# Substitutions in a Nanobody Against Cas2

The starting design is a 115-residue nanobody that sits against a mostly helical face of the bacterial CRISPR-associated endoribonuclease Cas2. All structures and binding outcomes here are computed predictions, not measurements.

Target: MDNWDFLDEDFEKEIFEDNFTVIIIYDIISNKRRTQLSKLLSAFGFRIQKSAFECLLTREKYKLLIEKIDRYAKPEDLIRIYRLNQNVVTQIYGEKLENENEMYYFF

Starting nanobody: QVQLQESGGGLVQAGGSLRLSCAASGSSFESGLDTWYRQAPGKQREWVATMVDEDFLFYASSVEGRFTLSRDNAKNTVYLQMNSLKPEDTAVYYCNLLEKGVDYWGQGTQVTVSS

A model of the two together, with the target as the first chain:
């Protein structure tokens, strides 16, 4: 039996979302090229690990990001892009997120 | 508050050149993605070119080889040098800064290329 019907329903559910979370992780050997990718990703979201970014994107911004990464990537690069739905569960260990310090100043 | 202001548009003969400028205040072009878009009457807005850094740039195939992006960080200004202009390049050109997922837009500048 084909699972084609399940794929169509999941795709349609994703179309109804206003925004979705995108995680980009990478391993780029060249320091210059790694910095270039980091700067590109910083326009879309924020760094969550040394070589990982989290972006909250519309479908339009996602398409834009993918098109730029497609033009950037070389065969030796390792780049993984995960598009997460709203059902994903996240647990975080370690240091505070970047924006928390700004909130402390306001209080 | 981030503000973008385009300038340099106008009327030019086919084969001519124009240089568009986009000056930013309230944020820095170095901190984000600098993009030009254009929109002709009755058409969808079209991506033209994006600068991530001075040696990390992207151009739409329709303008590659004819248009050149540059940036003056001291003036916080992005330039679009448009050479070998064609009537198909006629549009309102918009400057965009994408910073941490937020778009900032200029008001647009009209470019008209007569045949």
């Amino acid at each position: 039996m084909d699972n084609w019907d399940f794929l169509d329903e999941d795709f349609e559910k994703e179309i109804f979302e206003d925004n979705f979370t995108v995680i980009i992780i990478y391993d780029i050997i060249s320091n210059k090229r790694r910095t270039q990718l980091s700067k590109l990703l910083s326009a879309f979201g924020f760094r969550i690990q040394k070589s990982a970014f989290e972006c909250l994107l519309t479908r339009e911004k996602y398409k834009l990001l993918i098109e730029k990464i497609d033009r950037y990537a070389k065969p030796e690069d390792l780049i993984r892009i995960y598009r997460l739905n709203q059902n994903v569960v996240t647990q975080i260990y370690g240091e505070k997120l970047e924006n928390e310090n700004e909130m402390y100043y306001f209080f | 508050q981030v503000q973008l202001q385009e300038s340099g548009g106008g009327l030019v003969q086919a084969g001519g050149s124009l240089r568009l400028s986009c000056a930013a205040s309230g944020s820095s072009f170095e901190s984000g993605l600098d993009t030009w878009y254009r929109q002709a009457p009755g058409k969808q807005r079209e991506w033209v070119a994006t600068m991530v850094d001075e040696d990390f740039l992207f151009y739409a195939s329709s303008v590659e080889g004819r248009f050149t992006l540059s940036r003056d960080n001291a003036k916080n200004t992005v330039y679009l040098q448009m050479n070998s202009l064609k009537p198909e390049d006629t549009a309102v050109y918009y400057c965009n800064l994408l910073e941490k997922g937020v778009d900032y837009w200029g008001q647009g500048t009209q470019v008209t290329v007569s045949s």

Numbering is sequential along each chain, not an antibody scheme, and residues belong to the nanobody unless assigned to the target.

L33 in CDR1 and L98 in CDR3 cover target A43 and F44. In CDR2, F56 rests on target Q36, L40 and Y72, and F58 on target K68 and R71. Around them, D53, D55 and D103 form salt bridges with target K39, K32 and K61, respectively. Each mutant is built from and compared with the parent sequence, the best design so far.

## D55A+L98P

If D55A+L98P were made, would predicted binding suffer? Yes, severely.

The mutant cannot be placed reliably, so its contacts are unknown. Alanine cannot keep D55's salt bridge to target K32 or hydrogen bond to target Q36. Proline may distort CDR3 where L98 meets target A43, F44 and K61.

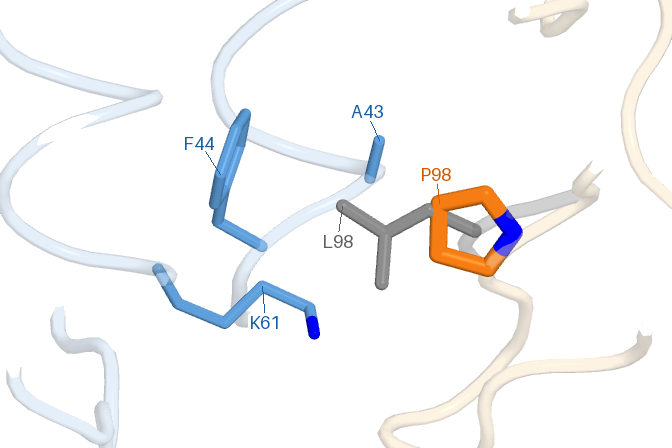
L98P overlaid on the parent's pose near target A43, F44 and K61, with the old side chain gray, the new orange and target residues blue. In every panel, a dashed line is a polar contact in that particular model; some don't hold up in repeat predictions, and the text doesn't count them.

## F58W+K100R

Would the F58W+K100R mutant be expected to bind less well than the parent sequence? No, it should bind better, and it becomes the parent.

W58 keeps phenylalanine's contacts with target K68 and R71, whose long side chains suit a broad aromatic ring. R100 retains the backbone hydrogen bond to target A43, adds another to target S42 and leans on target F46. Either substitution could supply the gain.

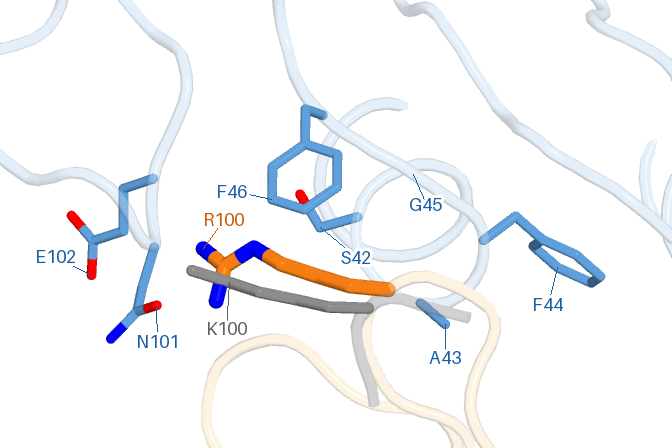
K100R beside target S42, A43 and F46.

## D55N+G101M

Following D55N+G101M, how does predicted binding compare with the parent's? It is worse.

Neutral N55 loses the salt bridge to target K32. M101 reaches target F44, G45 and F46, but the nanobody shifts and R100 loses its backbone bonds to target S42 and A43. The added packing apparently fails to repay these losses.

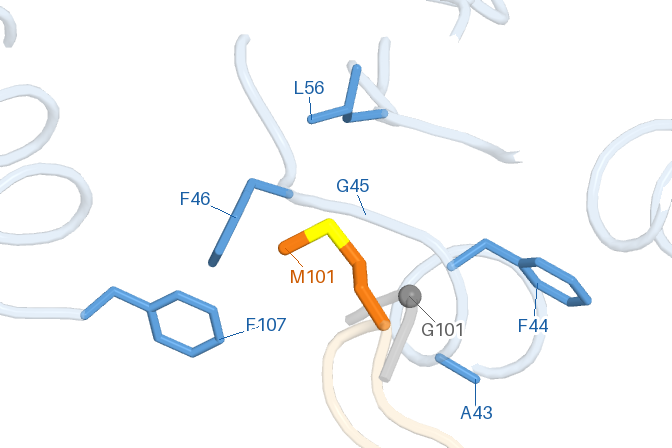
G101M beside target A43, F44, G45 and F46.

## T50I+D55L

If T50I+D55L were made, would modelled binding suffer? Yes, greatly.

No dependable arrangement of the complex emerges. In the parent, T50 only grazes target K68, while D55 pairs with target K32. Leucine cannot complement that charge, a plausible cost, though the bulkier I50 may contribute.

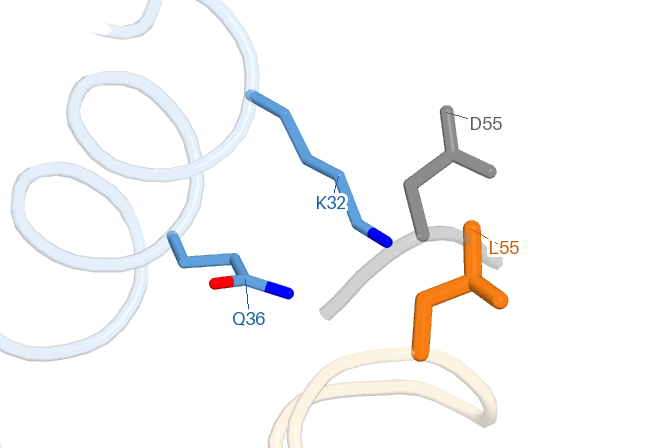
D55L with target K32 and Q36.

## L98F+R100L

Would the L98F+R100L mutant bind less well than the parent sequence? Yes, it is predicted to bind less well.

F98 touches target A43, F44 and K61, as leucine does. L100 lacks arginine's backbone bonds to target S42 and A43 and its contact with target F46, making position 100 the likelier cause.

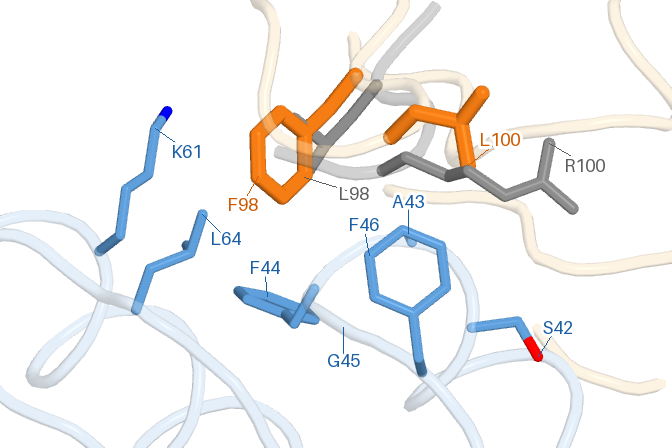
L98F+R100L near target S42, A43, F44, F46 and K61.

## D53Q+D103G

Following D53Q+D103G, how does the nanobody compare with its parent? Its computed binding is far worse.

The substitutions remove the charges that pair with target K39 and K61. The mutant's placement is uncertain, but losing acidic groups probably makes it a poorer match for this lysine-rich face.

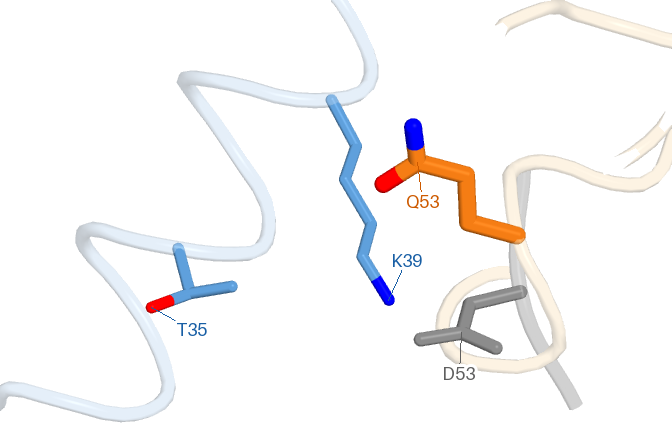
D53Q overlaid on the parent's pose near target T35 and K39.

## F56L+E99L

If F56L+E99L were made, would predicted binding suffer? No, it would improve greatly, and both substitutions carry forward.

L56 keeps target Q36 but gives up the ring's contacts with target L40 and Y72, and W58 now reaches that tyrosine. D53 trades its salt bridge to target K39 for a hydrogen bond and packing with target Q36. Position 99 only brushes target S42 and A43, before and after. These contacts do not readily explain so large a gain.

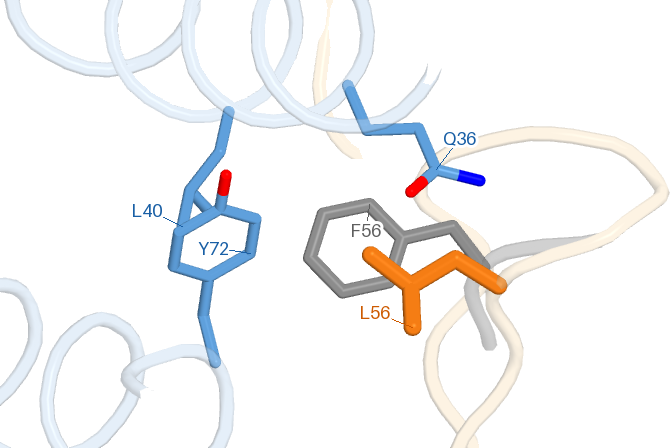
F56L with target Q36, L40 and Y72.

## L98M+G101S

Would the L98M+G101S mutant be expected to bind less well than the parent sequence? No, about as well, and the parent stays.

Flexible M98 keeps leucine's contacts and extends to target L64. S101, like glycine, hydrogen-bonds to target A43 and F44, and it adds a bond to target K61. Extra contacts need not bring an advantage.

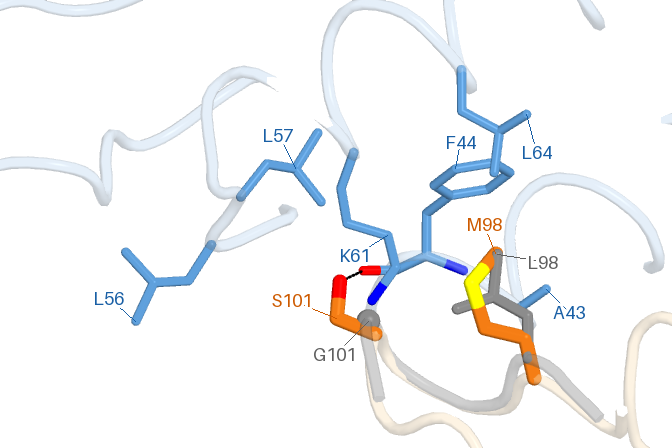
L98M+G101S near target A43, F44, K61 and L64.

## S28I+L57M

Following S28I+L57M, how does predicted binding compare with the parent's? It is better, and this mutant becomes the parent.

Neither position 28 in CDR1 nor 57 in CDR2 touches the target consistently, before or after. Elsewhere, G32 gains a backbone hydrogen bond to target S42, and W58 takes over from V52 against target L40. The benefit may be indirect, through loop shape.

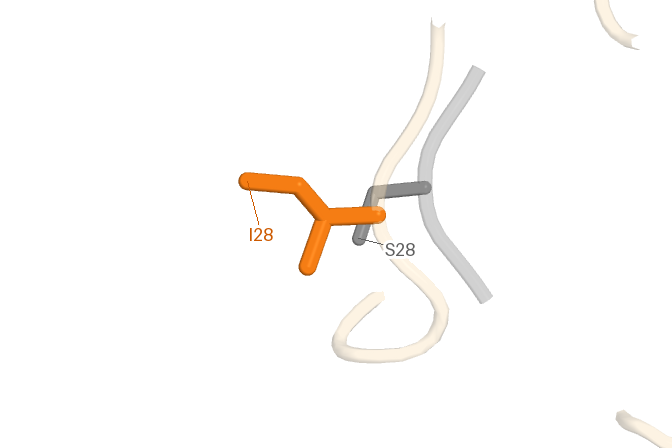
S28I, with no target residue near enough to draw.

## V52I+G101S

If V52I+G101S were made, would modelled binding suffer? No, it would hold steady, and the parent is retained.

I52 preserves valine's contact with target Q36 and backbone bond to target K39, while adding packing against target K39 and L40. S101 adds hydrogen bonds to the backbone of target F44 and L56. Both sites seem to tolerate a slightly larger residue.

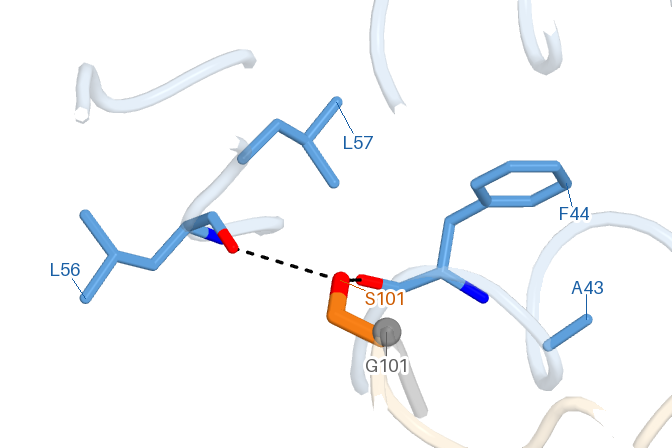
G101S beside target A43, F44, L56 and L57.

## V52Q+D103Y

Would the V52Q+D103Y mutant bind less well than the parent sequence? Yes, far less well by prediction.

It settles into no trustworthy pose. Tyrosine cannot reproduce D103's salt bridge to target K61, and glutamine puts a longer, polar chain where valine fits against target Q36. Either could be responsible.

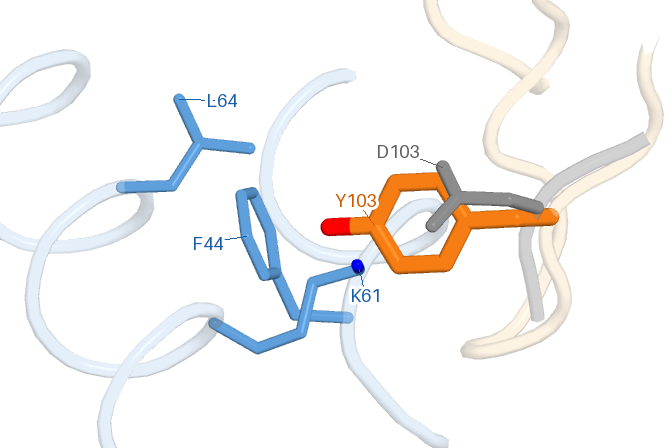
D103Y overlaid on the parent's pose near target F44, K61 and L64.

## L98Y+R100I

Following L98Y+R100I, how does the nanobody compare with its parent? It is predicted to bind much worse.

Y98 keeps leucine's partners, and I100 still meets target A43 and F46. However, target S42 loses its hydrogen bonds to the nanobody backbone at positions 100 and 32. That loss may matter, as may fitting a larger, more polar ring at 98.

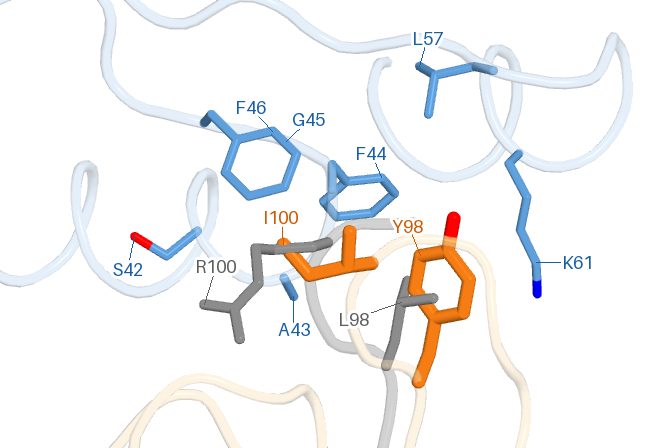
L98Y+R100I near target S42, A43, F44, F46 and K61.

## V52Q+D53Q

If V52Q+D53Q were made, would computed binding suffer? Yes, badly.

Q52 bonds to the backbone of target Q36 and touches target L40, but loses valine's backbone bond to target K39. Q53 rests on that lysine, giving up aspartate's hydrogen bond to target Q36. G32, W47 and T50 also lose contacts, suggesting that the longer side chains unsettle the wider interface.

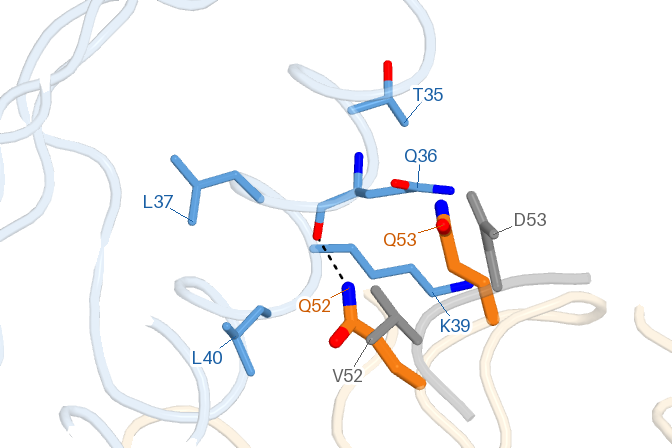
V52Q+D53Q beside target Q36, K39 and L40.

## W58F+R100N

Would the W58F+R100N mutant be expected to bind less well than the parent sequence? Yes, much less well.

The smaller F58 keeps target R71 and Y72 but no longer reaches target L40 and K68. N100 merely skims target S42 and A43, without arginine's backbone bonds or contact with target F46. The nanobody shifts, perhaps because both loops lose support.

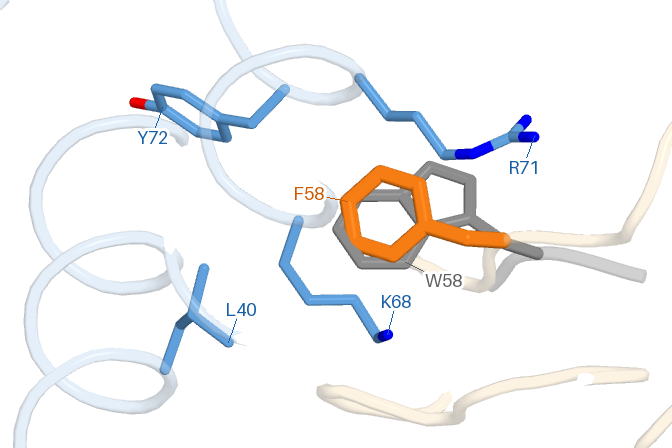
W58F with target L40, K68, R71 and Y72.

## V52K+D103N

Following V52K+D103N, how does predicted binding compare with the parent's? It is far worse.

With no reliable placement, the reasons are tentative. K52 brings a positive charge to where valine lies beside target Q36 and K39, inviting repulsion from the lysine. N103 keeps aspartate's size but lacks the charge that pairs with target K61.

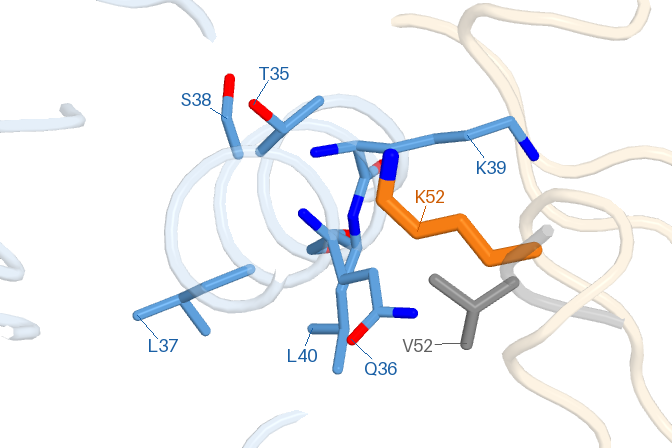
V52K overlaid on the parent's pose near target Q36, K39 and L40.

## W58F+R100K

If W58F+R100K were made, would modelled binding suffer? Yes, sharply.

Both positions return to their starting residues. F58 again loses target L40 and K68. K100 keeps the positive charge and contacts with target A43 and F46, but neither it nor G32 bonds to target S42. Aromatic character and charge alone seem insufficient for this pair.

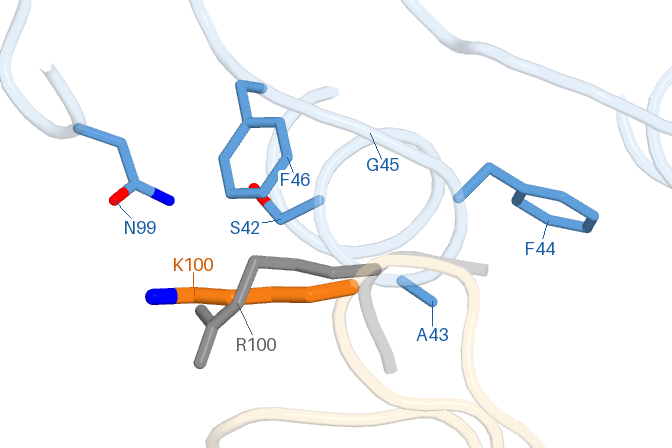
R100K beside target S42, A43 and F46.

## L98Q+L99H

Would the L98Q+L99H mutant bind less well than the parent sequence? Yes, its predicted binding is weaker.

Q98 keeps leucine's partners and adds a hydrogen bond to the backbone of target A43, while H99, like leucine, hardly meets the target. G32 loses its bond to target S42. Burying a polar amide beside target F44 may cost more than the new bond returns.

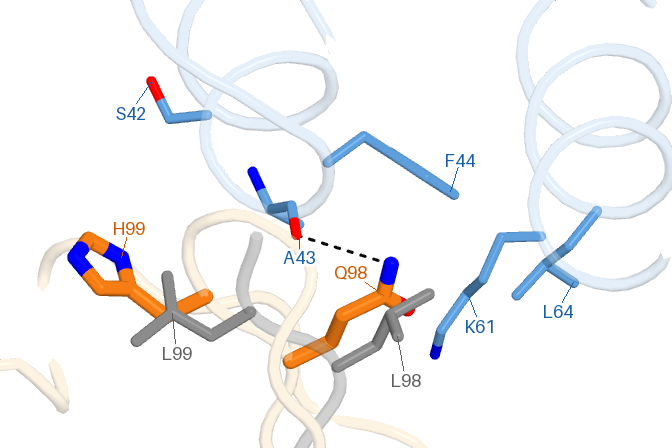
L98Q+L99H near target S42, A43, F44 and K61.

## What Cas2 Wants From a Binder

The best design overall carries S28I+F56L+L57M+F58W+E99L+K100R. Its interface is modelled with confidence, and it is predicted to bind far better than the start.

Final nanobody: QVQLQESGGGLVQAGGSLRLSCAASGSIFESGLDTWYRQAPGKQREWVATMVDEDLMWYASSVEGRFTLSRDNAKNTVYLQMNSLKPEDTAVYYCNLLLRGVDYWGQGTQVTVSS

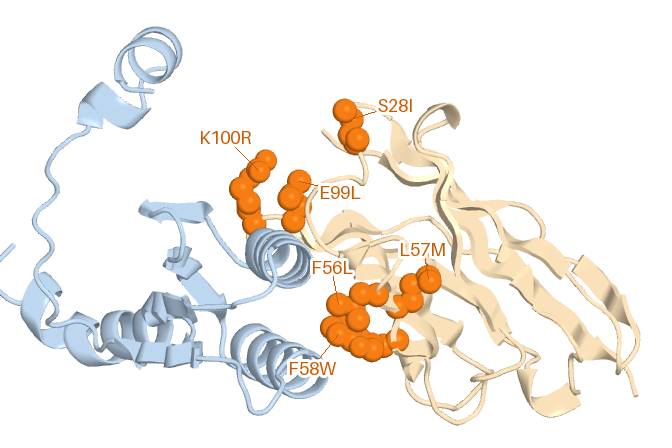
The final complex, with Cas2 pale blue, the nanobody pale orange and side chains that differ from the start as orange spheres.

Because the substitutions come in pairs, preferences at single positions are inferences. The predictions favor a nonpolar center, with L33 and leucine or methionine at 98 covering target A43 and F44, and tryptophan at 58 spanning target L40, K68, R71 and Y72. At 100 they favor arginine, which lies against target F46 and is the only residue tried there whose backbone bonds to target S42.

Around that center, they favor aspartates at 55 and 103 opposite target K32 and K61, and at 53 beside target Q36. Valine or isoleucine suits 52, and glycine or serine suits 101. The pairs F56L+E99L and S28I+L57M are also favored, for reasons the contacts leave unclear.

The changes to avoid, by these predictions, are neutralizing the aspartates, putting long polar or positive side chains at 52, placing proline, aromatic or polar residues at 98, and giving up W58 and R100.